Client: The target is a bacterial putative enzyme related to lactoylglutathione lyase.

Target sequence: MAKVLGVGGIFFKTQDAAALREWYARVLGLEISDWGMFFTPDMVKDKPGSGTVFSAFSADSDYFKPSEKEFMFNLIVDDMDGMLARAKEAGVWPVKQQEESYGRFAHIIDLEGRKIELWEPKPTPEQT

Starting nanobody: QVQLVESGGGLVQAGGSLRLSCAASGRTSSIRQMGWFRQAPGKERDIVAAILILVDFTYYADSVKGRFTISRDNAKNTVYLQMNSLKPEDTAVYYCNAISFDKATKKFYTSWGQGTQVTVSS

Predicted complex (target, then binder):
């Protein structure tokens, strides 16, 4: 039987592509070319507990606030403290931070008002 | 280069109001975000409010939502912070910040003002 195997990409529009690419490079160290960025499985192979989530939130959820977009990005980071220090040097502070059993989270707002949830995964508990 | 000059700080009683101003000069057309930050004694600098220029979008720290309003006068390249219902916990040095994009160099730059003291007495 035919199956969907996963998320192959996320595509979105911007009012200023050059500024947006440089914002992501400066704030998050994400080197986005004019065609985008390709994340490979190898980039998270040493980060157990990582994965891709495809989920719908209820229409009355406020989890994406203050963003007014109907979506939110979740981006996996290897070192939350280092990532937030980079962002703060660029003038971008988190609006929320949270510690959970499956990882550490921080929320920032990008150049055009999109909410980004940064996620530092924690290892899944192993069977003994 | 962008220069930022804050004004409007001072001493006010709890429950009172103040309005801070931040005038931007220099290469102001390059500005993409302006914001207010504060640093209380013994604490790290933290965000208060920001305005995104491209999409005319504002956001706030949870501690000031409903009490503070950031606004911008596009013609004058000035942002304001209207601070109402002030509390002693709002006592801090308030800094204006701008993030600018230079299309020629394709680089972002961060500018800070000198800071203005806000003191809220009991």
């Amino acid at each position: 039987m035919a199956k969907v195997l996963g998320v192959g990409g996320i595509f979105f529009k911007t009012q200023d592509a050059a500024a947006l690419r440089e914002w992501y490079a400066r704030v998050l160290g994400l080197e986005i070319s004019d065609w985008g960025m390709f994340f490979t499985p190898d980039m998270v192979k040493d980060k157990p507990g990582s994965g891709t989530v495809f989920s719908a939130f209820s229409a009355d959820s406020d989890y994406f606030k203050p963003s007014e977009k109907e979506f939110m990005f979740n981006l996996i980071v290897d070192d939350m403290d280092g990532m937030l220090a980079r962002a703060k040097e660029a003038g971008v502070w988190p609006v929320k931070q949270q510690e959970e059993s499956y990882g550490r989270f921080a929320h920032i707002i990008d150049l055009e008002g999109r909410k980004i949830e940064l996620w530092e995964p924690k290892p899944t508990p192993e069977q003994t | 280069q962008v220069q930022l000059v804050e004004s409007g700080g001072g001493l006010v009683q709890a429950g009172g109001s103040l309005r801070l101003s931040c005038a931007a000069s220099g290469r102001t057309s390059s500005i993409r975000q302006m914001g207010w930050f504060r640093q209380a004694p013994g604490k790290e600098r933290d965000i208060v409010a920001a305005i995104l220029i491209l999409v005319d979008f504002t956001y706030y720290a949870d501690s000031v939502k409903g009490r503070f309003t950031i606004s911008r006068d596009n013609a004058k390249n000035t942002v304001y912070l209207q601070m109402n219902s002030l509390k002693p916990e709002d006592t801090a040095v308030y800094y204006c910040n701008a993030i600018s994009f230079d299309k020629a160099t394709k680089k972002f730059y961060t500018s800070w003002g000198q800071g203005t003291q806000v003191t809220v007495s009991s």

Consultant: Every structure and verdict here comes from computed predictions of the interface, not from measured affinities.

Client: Up, down or flat: with the nanobody numbered sequentially, how does p.Leu54Tyr + p.Tyr59Leu + p.Phe108Asp affect predicted binding?

Consultant: Sharply down, with no reliable placement on the target. In the starting design, CDR3's Phe108 lies against target Ala19, Glu22, Trp23, Arg26 and Leu111, while CDR2's Tyr59 covers target Pro66, Val95 and Ile109. Leu54 only grazes the target. Removing both rings plausibly costs nonpolar contact, though neither edit is isolated.

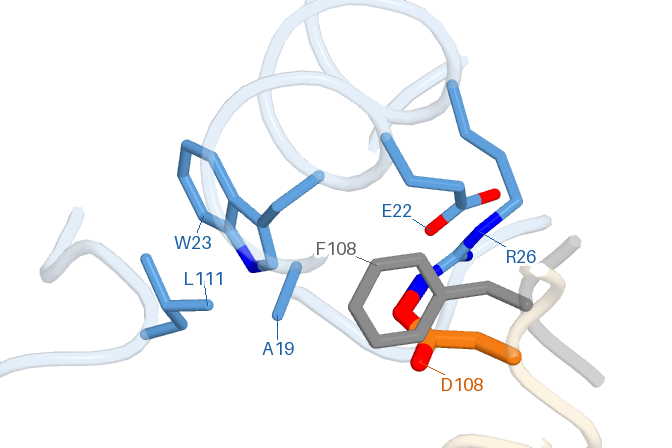
p.Phe108Asp beside target Glu22, Trp23 and Arg26, with the old side chain gray, the new one orange and target residues blue. Dashes in these pictures mark polar contacts in a single prediction; the description keeps to bonds found in a majority of the models.

Client: Assuming p.Gln33Asp + p.Phe101Leu were built, would it beat the incumbent?

Consultant: Probably not; it is predicted to fall far short, again without a dependable pose. CDR3's Phe101 rests on a target helix at Ala18, Ala19 and Glu22, which leucine may cover poorly. Asp33 also adds charge where CDR1 skims target Gly91.

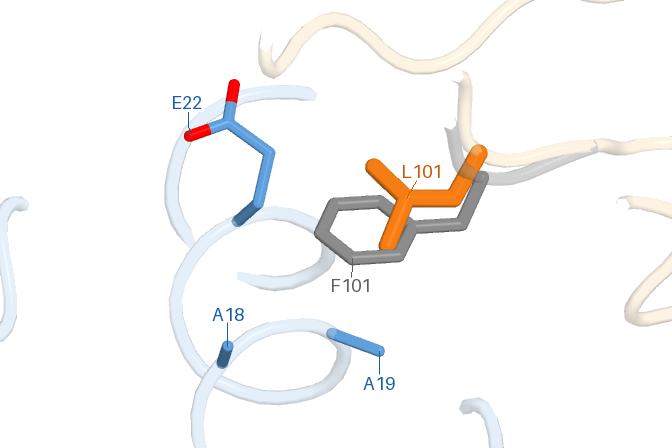
p.Phe101Leu, laid onto the earlier design's pose, near target Ala18, Ala19 and Glu22.

Client: Should p.Lys106Leu + p.Thr110Val be considered a gain-of-binding variant?

Consultant: Yes, it gains predicted binding and becomes the incumbent. In CDR3, Thr110 hydrogen-bonds to target Arg26, whereas Val110, similar in shape but nonpolar, settles against target Ala90. Position 106 stays peripheral, brushing target Glu22 and now Ala18. The hydrophobic contact may be worth more than the hydrogen bond, but the edits share the credit.

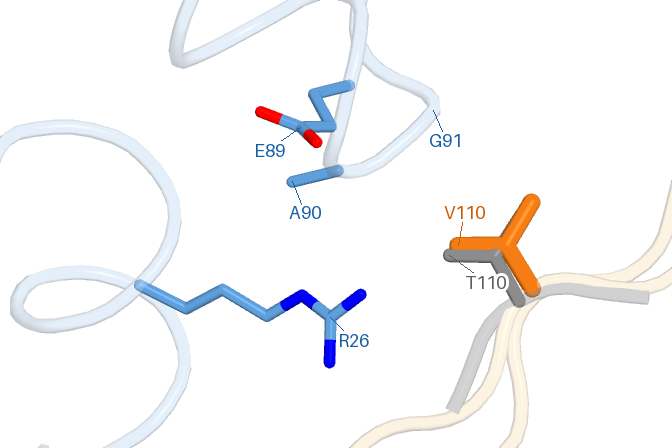
p.Thr110Val with target Arg26, Ala90 and Gly91.

Client: Is binding preserved, improved or reduced following p.Leu54Ser + p.Phe101Ile + p.Phe108Arg?

Consultant: Greatly reduced in the prediction, and the pose is uncertain. Leu54 makes only glancing contact, but both phenylalanines lie against the helical target surface around Ala19 and Glu22. Arg108 would also bring positive charge near target Arg26, a possible further cost.

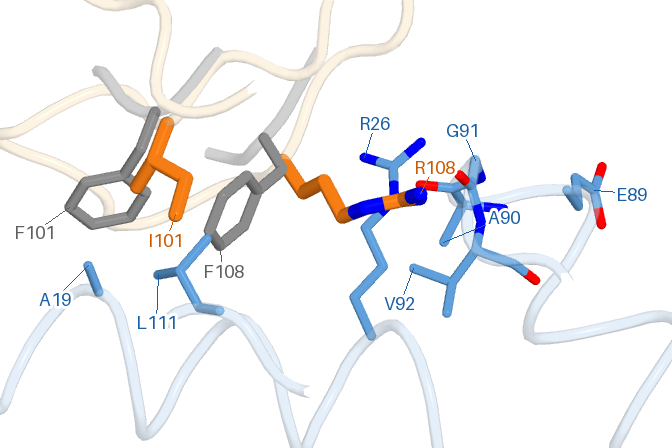
p.Phe108Arg and p.Phe101Ile, laid onto the earlier design's pose, with target Ala19, Arg26 and Leu111.

Client: Classify the effect of p.Phe57Arg + p.Phe101Val + p.Lys103Tyr on binding: increased, decreased or unchanged?

Consultant: Heavily decreased, as modelled, with no trustworthy arrangement to inspect. The edits remove CDR2's ring from target Pro66, Ser67 and Gly113, shrink the side chain at 101, and eliminate Lys103's salt bridge to target Asp16. Any of these could contribute.

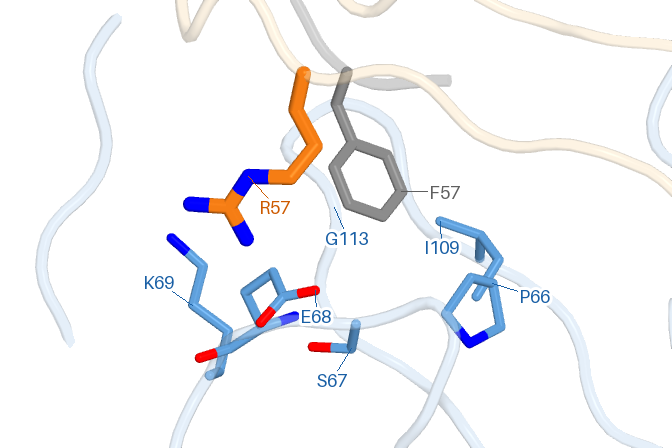
p.Phe57Arg near target Pro66, Ser67 and Gly113.

Client: Does p.Phe57Leu + p.Lys103Arg outperform the incumbent?

Consultant: No, they are predicted to perform alike, so the incumbent stays. Arg103 keeps the positive charge and the bridge to target Asp16. Leu57 meets target Glu68 instead of phenylalanine's partners, and Phe108's backbone loses its hydrogen bond to target Arg26. Position 57 apparently need not be aromatic.

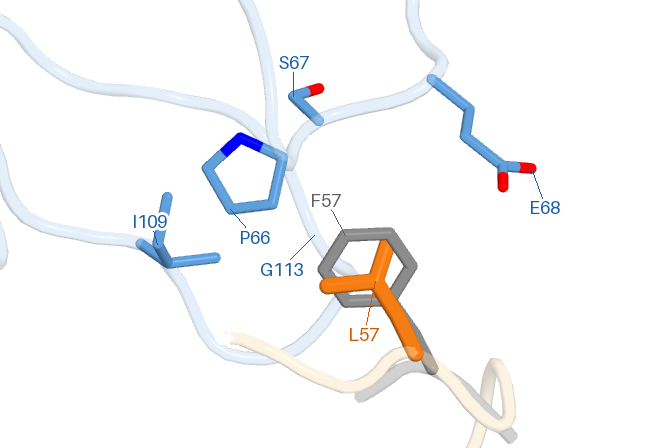
p.Phe57Leu with target Pro66, Ser67 and Glu68.

Client: Up, down or flat for p.Phe57Ile + p.Tyr59His?

Consultant: Far down, by prediction. Ile57 retains only target Pro66, and the smaller, more polar His59 only target Val95. Binder Arg45 and Phe108 lose backbone hydrogen bonds to target Trp93 and Arg26, and Val110 leaves target Ala90. New contacts from binder Gln33, Leu52 and Val55 apparently cannot compensate.

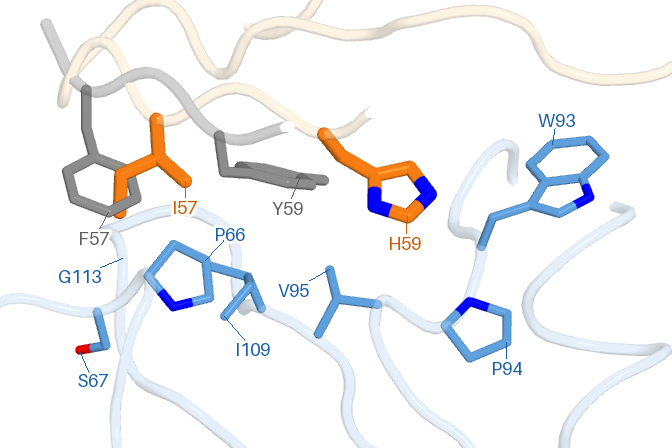
p.Phe57Ile and p.Tyr59His with target Pro66, Val95 and Ile109.

Client: If p.Phe57Tyr + p.Phe101Tyr were built, would it beat the incumbent?

Consultant: Probably not; it is expected to trail badly. Each edit adds just a hydroxyl. Tyr57 hydrogen-bonds to the backbone of target Pro66 and reaches Glu68, but leaves Ser67 and Gly113. Tyr101 keeps only target Ala19. The new bond may not repay the lost packing.

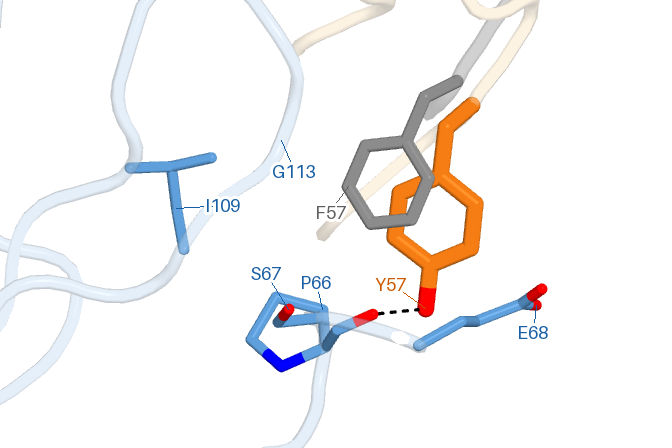
p.Phe57Tyr with target Pro66, Glu68 and Gly113.

Client: Is p.Phe57Leu + p.Tyr59His a gain-of-binding variant?

Consultant: No, it loses much predicted binding. Leu57 touches only target Pro66, and Phe108 loses its backbone bond to target Arg26. His59 keeps all of tyrosine's partners, so the contacts hardly explain so large a drop. Since Leu57 is tolerated alongside Arg103, I suspect the histidine, perhaps too polar for this patch.

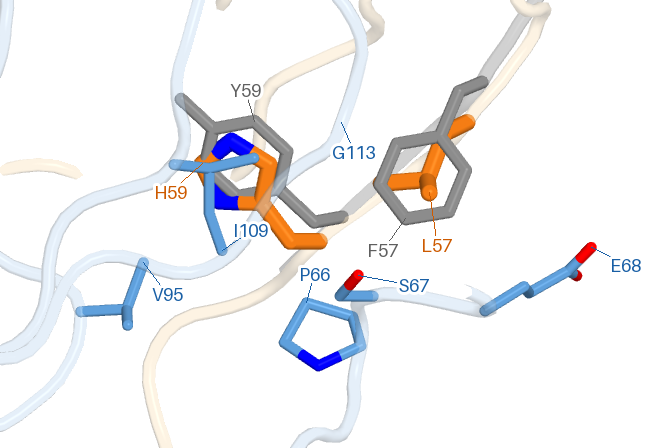
p.Phe57Leu and p.Tyr59His with target Pro66, Val95 and Ile109.

Client: Is binding preserved, improved or reduced following p.Leu52Ile + p.Phe57Leu + p.Phe108Leu?

Consultant: Improved, in the model, and all three edits carry forward. In CDR2, Ile52 extends its contact from target Glu112 to the hydrophobic Ile109 and Leu111, while Leu57 holds target Pro66 and Ser67. Leu108 covers less than phenylalanine but keeps target Glu22 and Trp23, and its backbone now hydrogen-bonds to Glu22 as well as Arg26. The smaller side chain may let CDR3 sit closer.

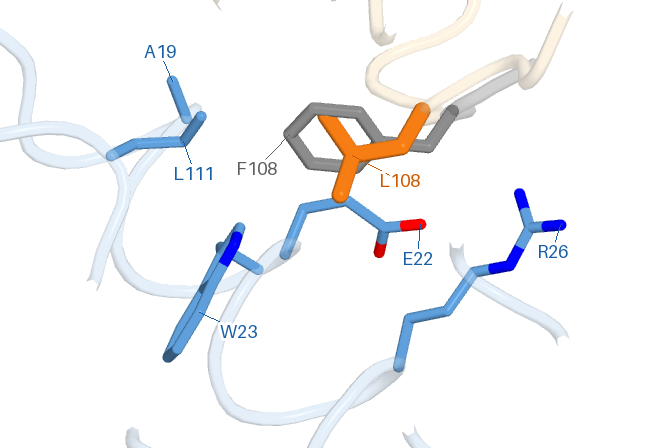
p.Phe108Leu with target Glu22, Trp23 and Arg26.

Client: How would you classify binding with p.Leu108Asp + p.Val110Ile: increased, decreased or unchanged?

Consultant: Decreased, according to the prediction. Asp108 forms a salt bridge with target Arg26, but sits near the like-charged Glu22 and gives up Trp23 and the backbone bond to Arg26. Ile110 keeps target Ala90 but not Gly91. Binder Asp46 gains a hydrogen bond to target Trp93, while Arg32 and Ile52 leave target Leu111. A surface bearing both charges seems an awkward home for aspartate.

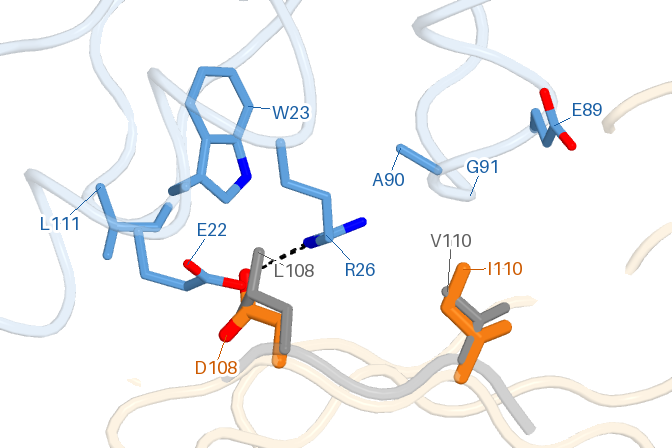
p.Leu108Asp and p.Val110Ile with target Glu22, Arg26 and Ala90.

Client: Does p.Arg32Asn + p.Phe101Met + p.Leu106Ser outperform the incumbent?

Consultant: No, it is predicted to underperform. In CDR1, Asn32 trades arginine's salt bridge with target Asp16 for a hydrogen bond to the backbone of target Leu111. Met101 loses target Ala18, which Ser106 now touches, and Ile52 leaves target Leu111 and Glu112. Flexible methionine may be an imperfect substitute for a flat ring.

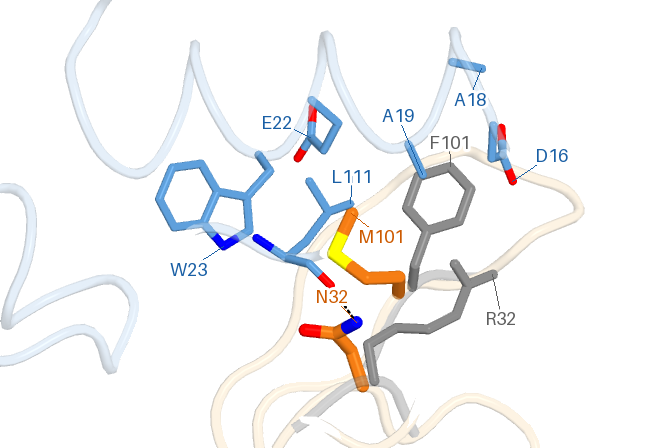
p.Phe101Met and p.Arg32Asn with target Asp16, Ala18 and Leu111.

Client: Up, down or flat for p.Arg32Lys + p.Tyr59Arg?

Consultant: Steeply down, as computed. Lys32 preserves arginine's contacts with target Asp16 and Leu111, which points suspicion at position 59. Arg59 hydrogen-bonds to the backbone of target Trp93 and keeps Val95, but abandons Pro66 and Ile109. A charged chain probably suits that nonpolar surface poorly. Leu108 also loses its backbone bond to target Glu22.

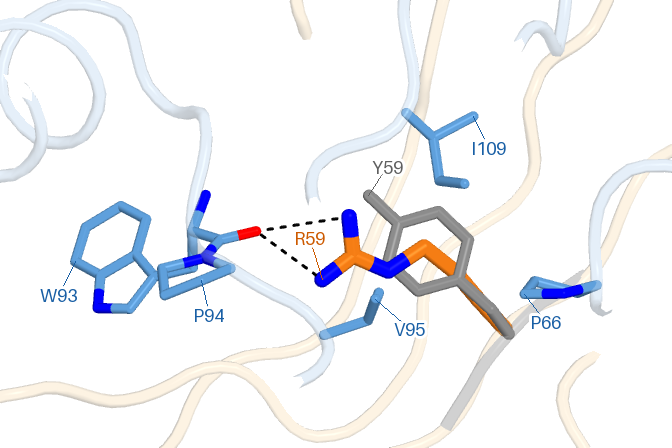
p.Tyr59Arg with target Pro66, Trp93, Val95 and Ile109.

Client: Assuming p.Lys107Pro + p.Leu108Phe + p.Tyr109Thr were built, would it beat the incumbent?

Consultant: Probably not; it is predicted to fall well short. Pro107 presses against target Glu22, which lysine only grazes. Phe108 meets target Trp23, Arg26 and Ala90 but lacks the backbone bond to Glu22, and Thr109 loses tyrosine's faint contact with target Arg26. Earlier incumbents accommodate Phe108, so the neighbouring edits, including a rigid proline, may be reshaping CDR3.

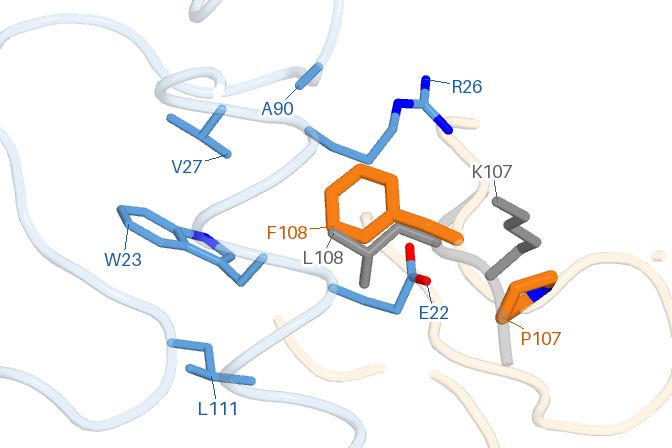
p.Leu108Phe and p.Lys107Pro with target Glu22, Trp23 and Arg26.

Client: Should p.Met34Val + p.Ile52Val + p.Phe101Tyr count as a gain-of-binding variant?

Consultant: No, predicted binding is neutral, and the incumbent stands. CDR1's position 34 has no lasting target contact either way. The shorter Val52 retains only target Glu112, and Leu108 loses its backbone bond to target Glu22, with no evident net cost. Tyr101 keeps target Ala18, Ala19 and Glu22, so tyrosine can fit here despite the poor showing alongside Tyr57.

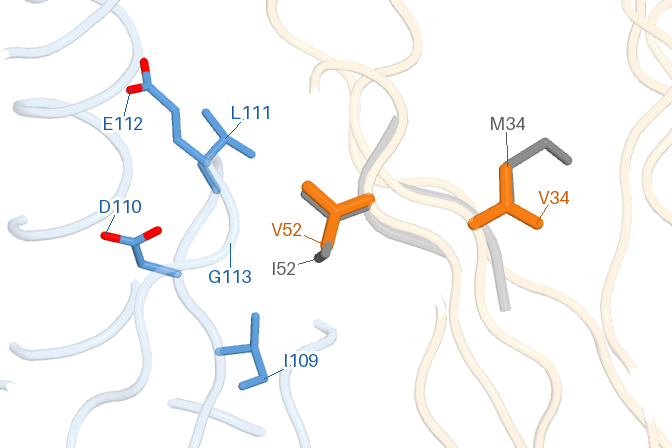
p.Ile52Val and p.Met34Val, shown with target Ile109, Leu111 and Glu112.

Client: Is binding preserved, improved or reduced following p.Val55Glu + p.Leu108Ala?

Consultant: Reduced, in the prediction. CDR2's Glu55 keeps target Glu112 and adds a hydrogen bond to Gln15 and a salt bridge to Lys69, but neighbouring Ile52 and Leu54 shed contacts. Ala108 no longer reaches target Trp23 and loses the backbone bond to Arg26. The polar gains seem insufficient to replace the lost packing.

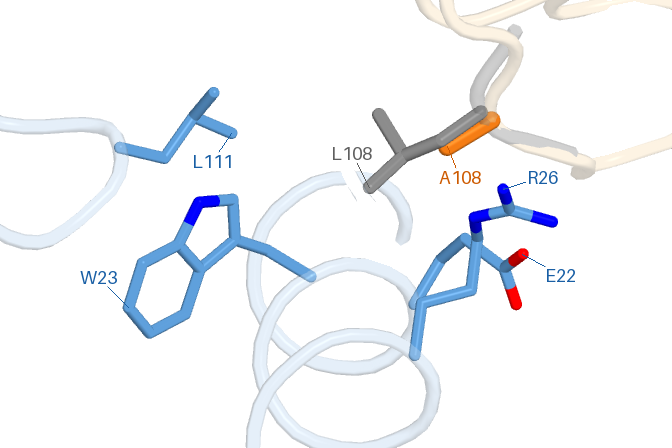
p.Leu108Ala with target Glu22, Trp23 and Arg26.

Client: Classify binding with p.Ile52Arg + p.Thr58Leu + p.Leu108Phe: increased, decreased or unchanged?

Consultant: Markedly decreased, as modelled. Arg52 hydrogen-bonds to the backbone of target Ile109 and Asp110 but gives up isoleucine's packing. Phe108 lies against target Glu22, Trp23 and Arg26 without leucine's backbone bonds, and Leu58 loses a marginal contact with target Pro66. Binder Tyr59 also leaves Pro66, and Arg32's salt bridge disappears. Charge beside hydrophobic target residues is one plausible cause.

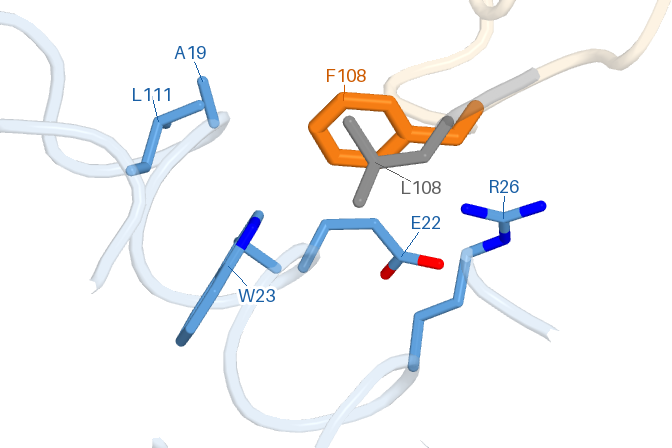
p.Leu108Phe with target Glu22, Trp23, Arg26 and Leu111.

Client: Does p.Met34Val + p.Ile52Trp outperform the incumbent?

Consultant: Yes, it is predicted to outperform, and both edits are kept. Trp52 lies against target Ile109 and Leu111, as isoleucine does, and exchanges contact with Glu112 for a hydrogen bond to the backbone of Asp110. Binder Tyr59 and Asn97 gain bonds to the backbone of target Val95 and Gly91, although Arg32's salt bridge and Leu54's contacts go. Tryptophan's combination of a broad ring and a hydrogen-bond donor is an attractive explanation, but Val34, though still out of contact, could contribute indirectly.

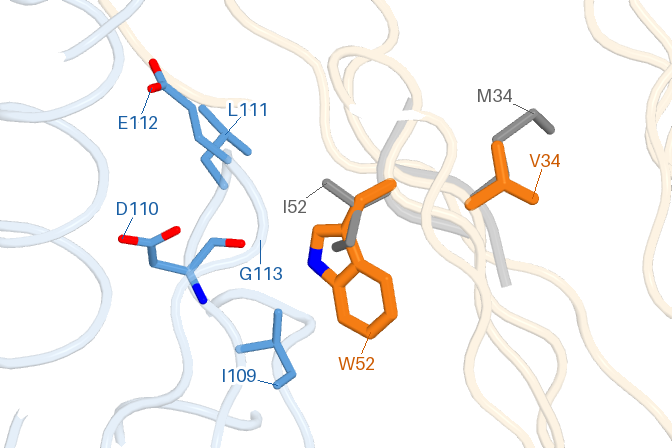
p.Ile52Trp and p.Met34Val, shown with target Ile109, Asp110 and Leu111.

Client: Which design is best overall?

Consultant: That last variant, which has a confidently modelled interface and far better predicted binding than the start. Relative to the starting nanobody, it carries p.Met34Val + p.Leu52Trp + p.Phe57Leu + p.Lys106Leu + p.Phe108Leu + p.Thr110Val.

Final sequence: QVQLVESGGGLVQAGGSLRLSCAASGRTSSIRQVGWFRQAPGKERDIVAAIWILVDLTYYADSVKGRFTISRDNAKNTVYLQMNSLKPEDTAVYYCNAISFDKATLKLYVSWGQGTQVTVSS

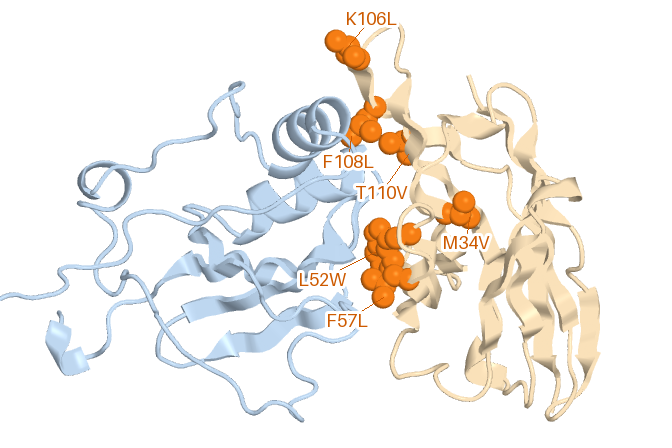
The whole final complex, target pale blue and binder pale orange, with side chains that differ from the start as orange spheres.

Client: What does this target want from a binder?

Consultant: The predictions favor nonpolar packing supported by hydrogen bonds involving backbone atoms. In CDR2, they favor tryptophan at 52 against target Ile109 and Leu111, and leucine or phenylalanine at 57 with tyrosine at 59 around target Pro66 and Val95. In CDR3, they favor an aromatic ring at 101 over target Ala18, Ala19 and Glu22, leucine at 108 against target Trp23 with its backbone bonded to Arg26, and valine at 110 beside target Ala90. Framework Phe37, Arg45, Ile47 and Trp112 engage target Trp93 in both the starting and final designs, though no variant tests them.

The predictions argue against charge at binder positions 52, 57, 59 and 108, shrinking 108 to alanine, and removing the ring at 101 or the tyrosine at 59. Because every variant combines edits, these preferences are inferences, but they favor preserving hydrophobic contact over trading it for a new salt bridge.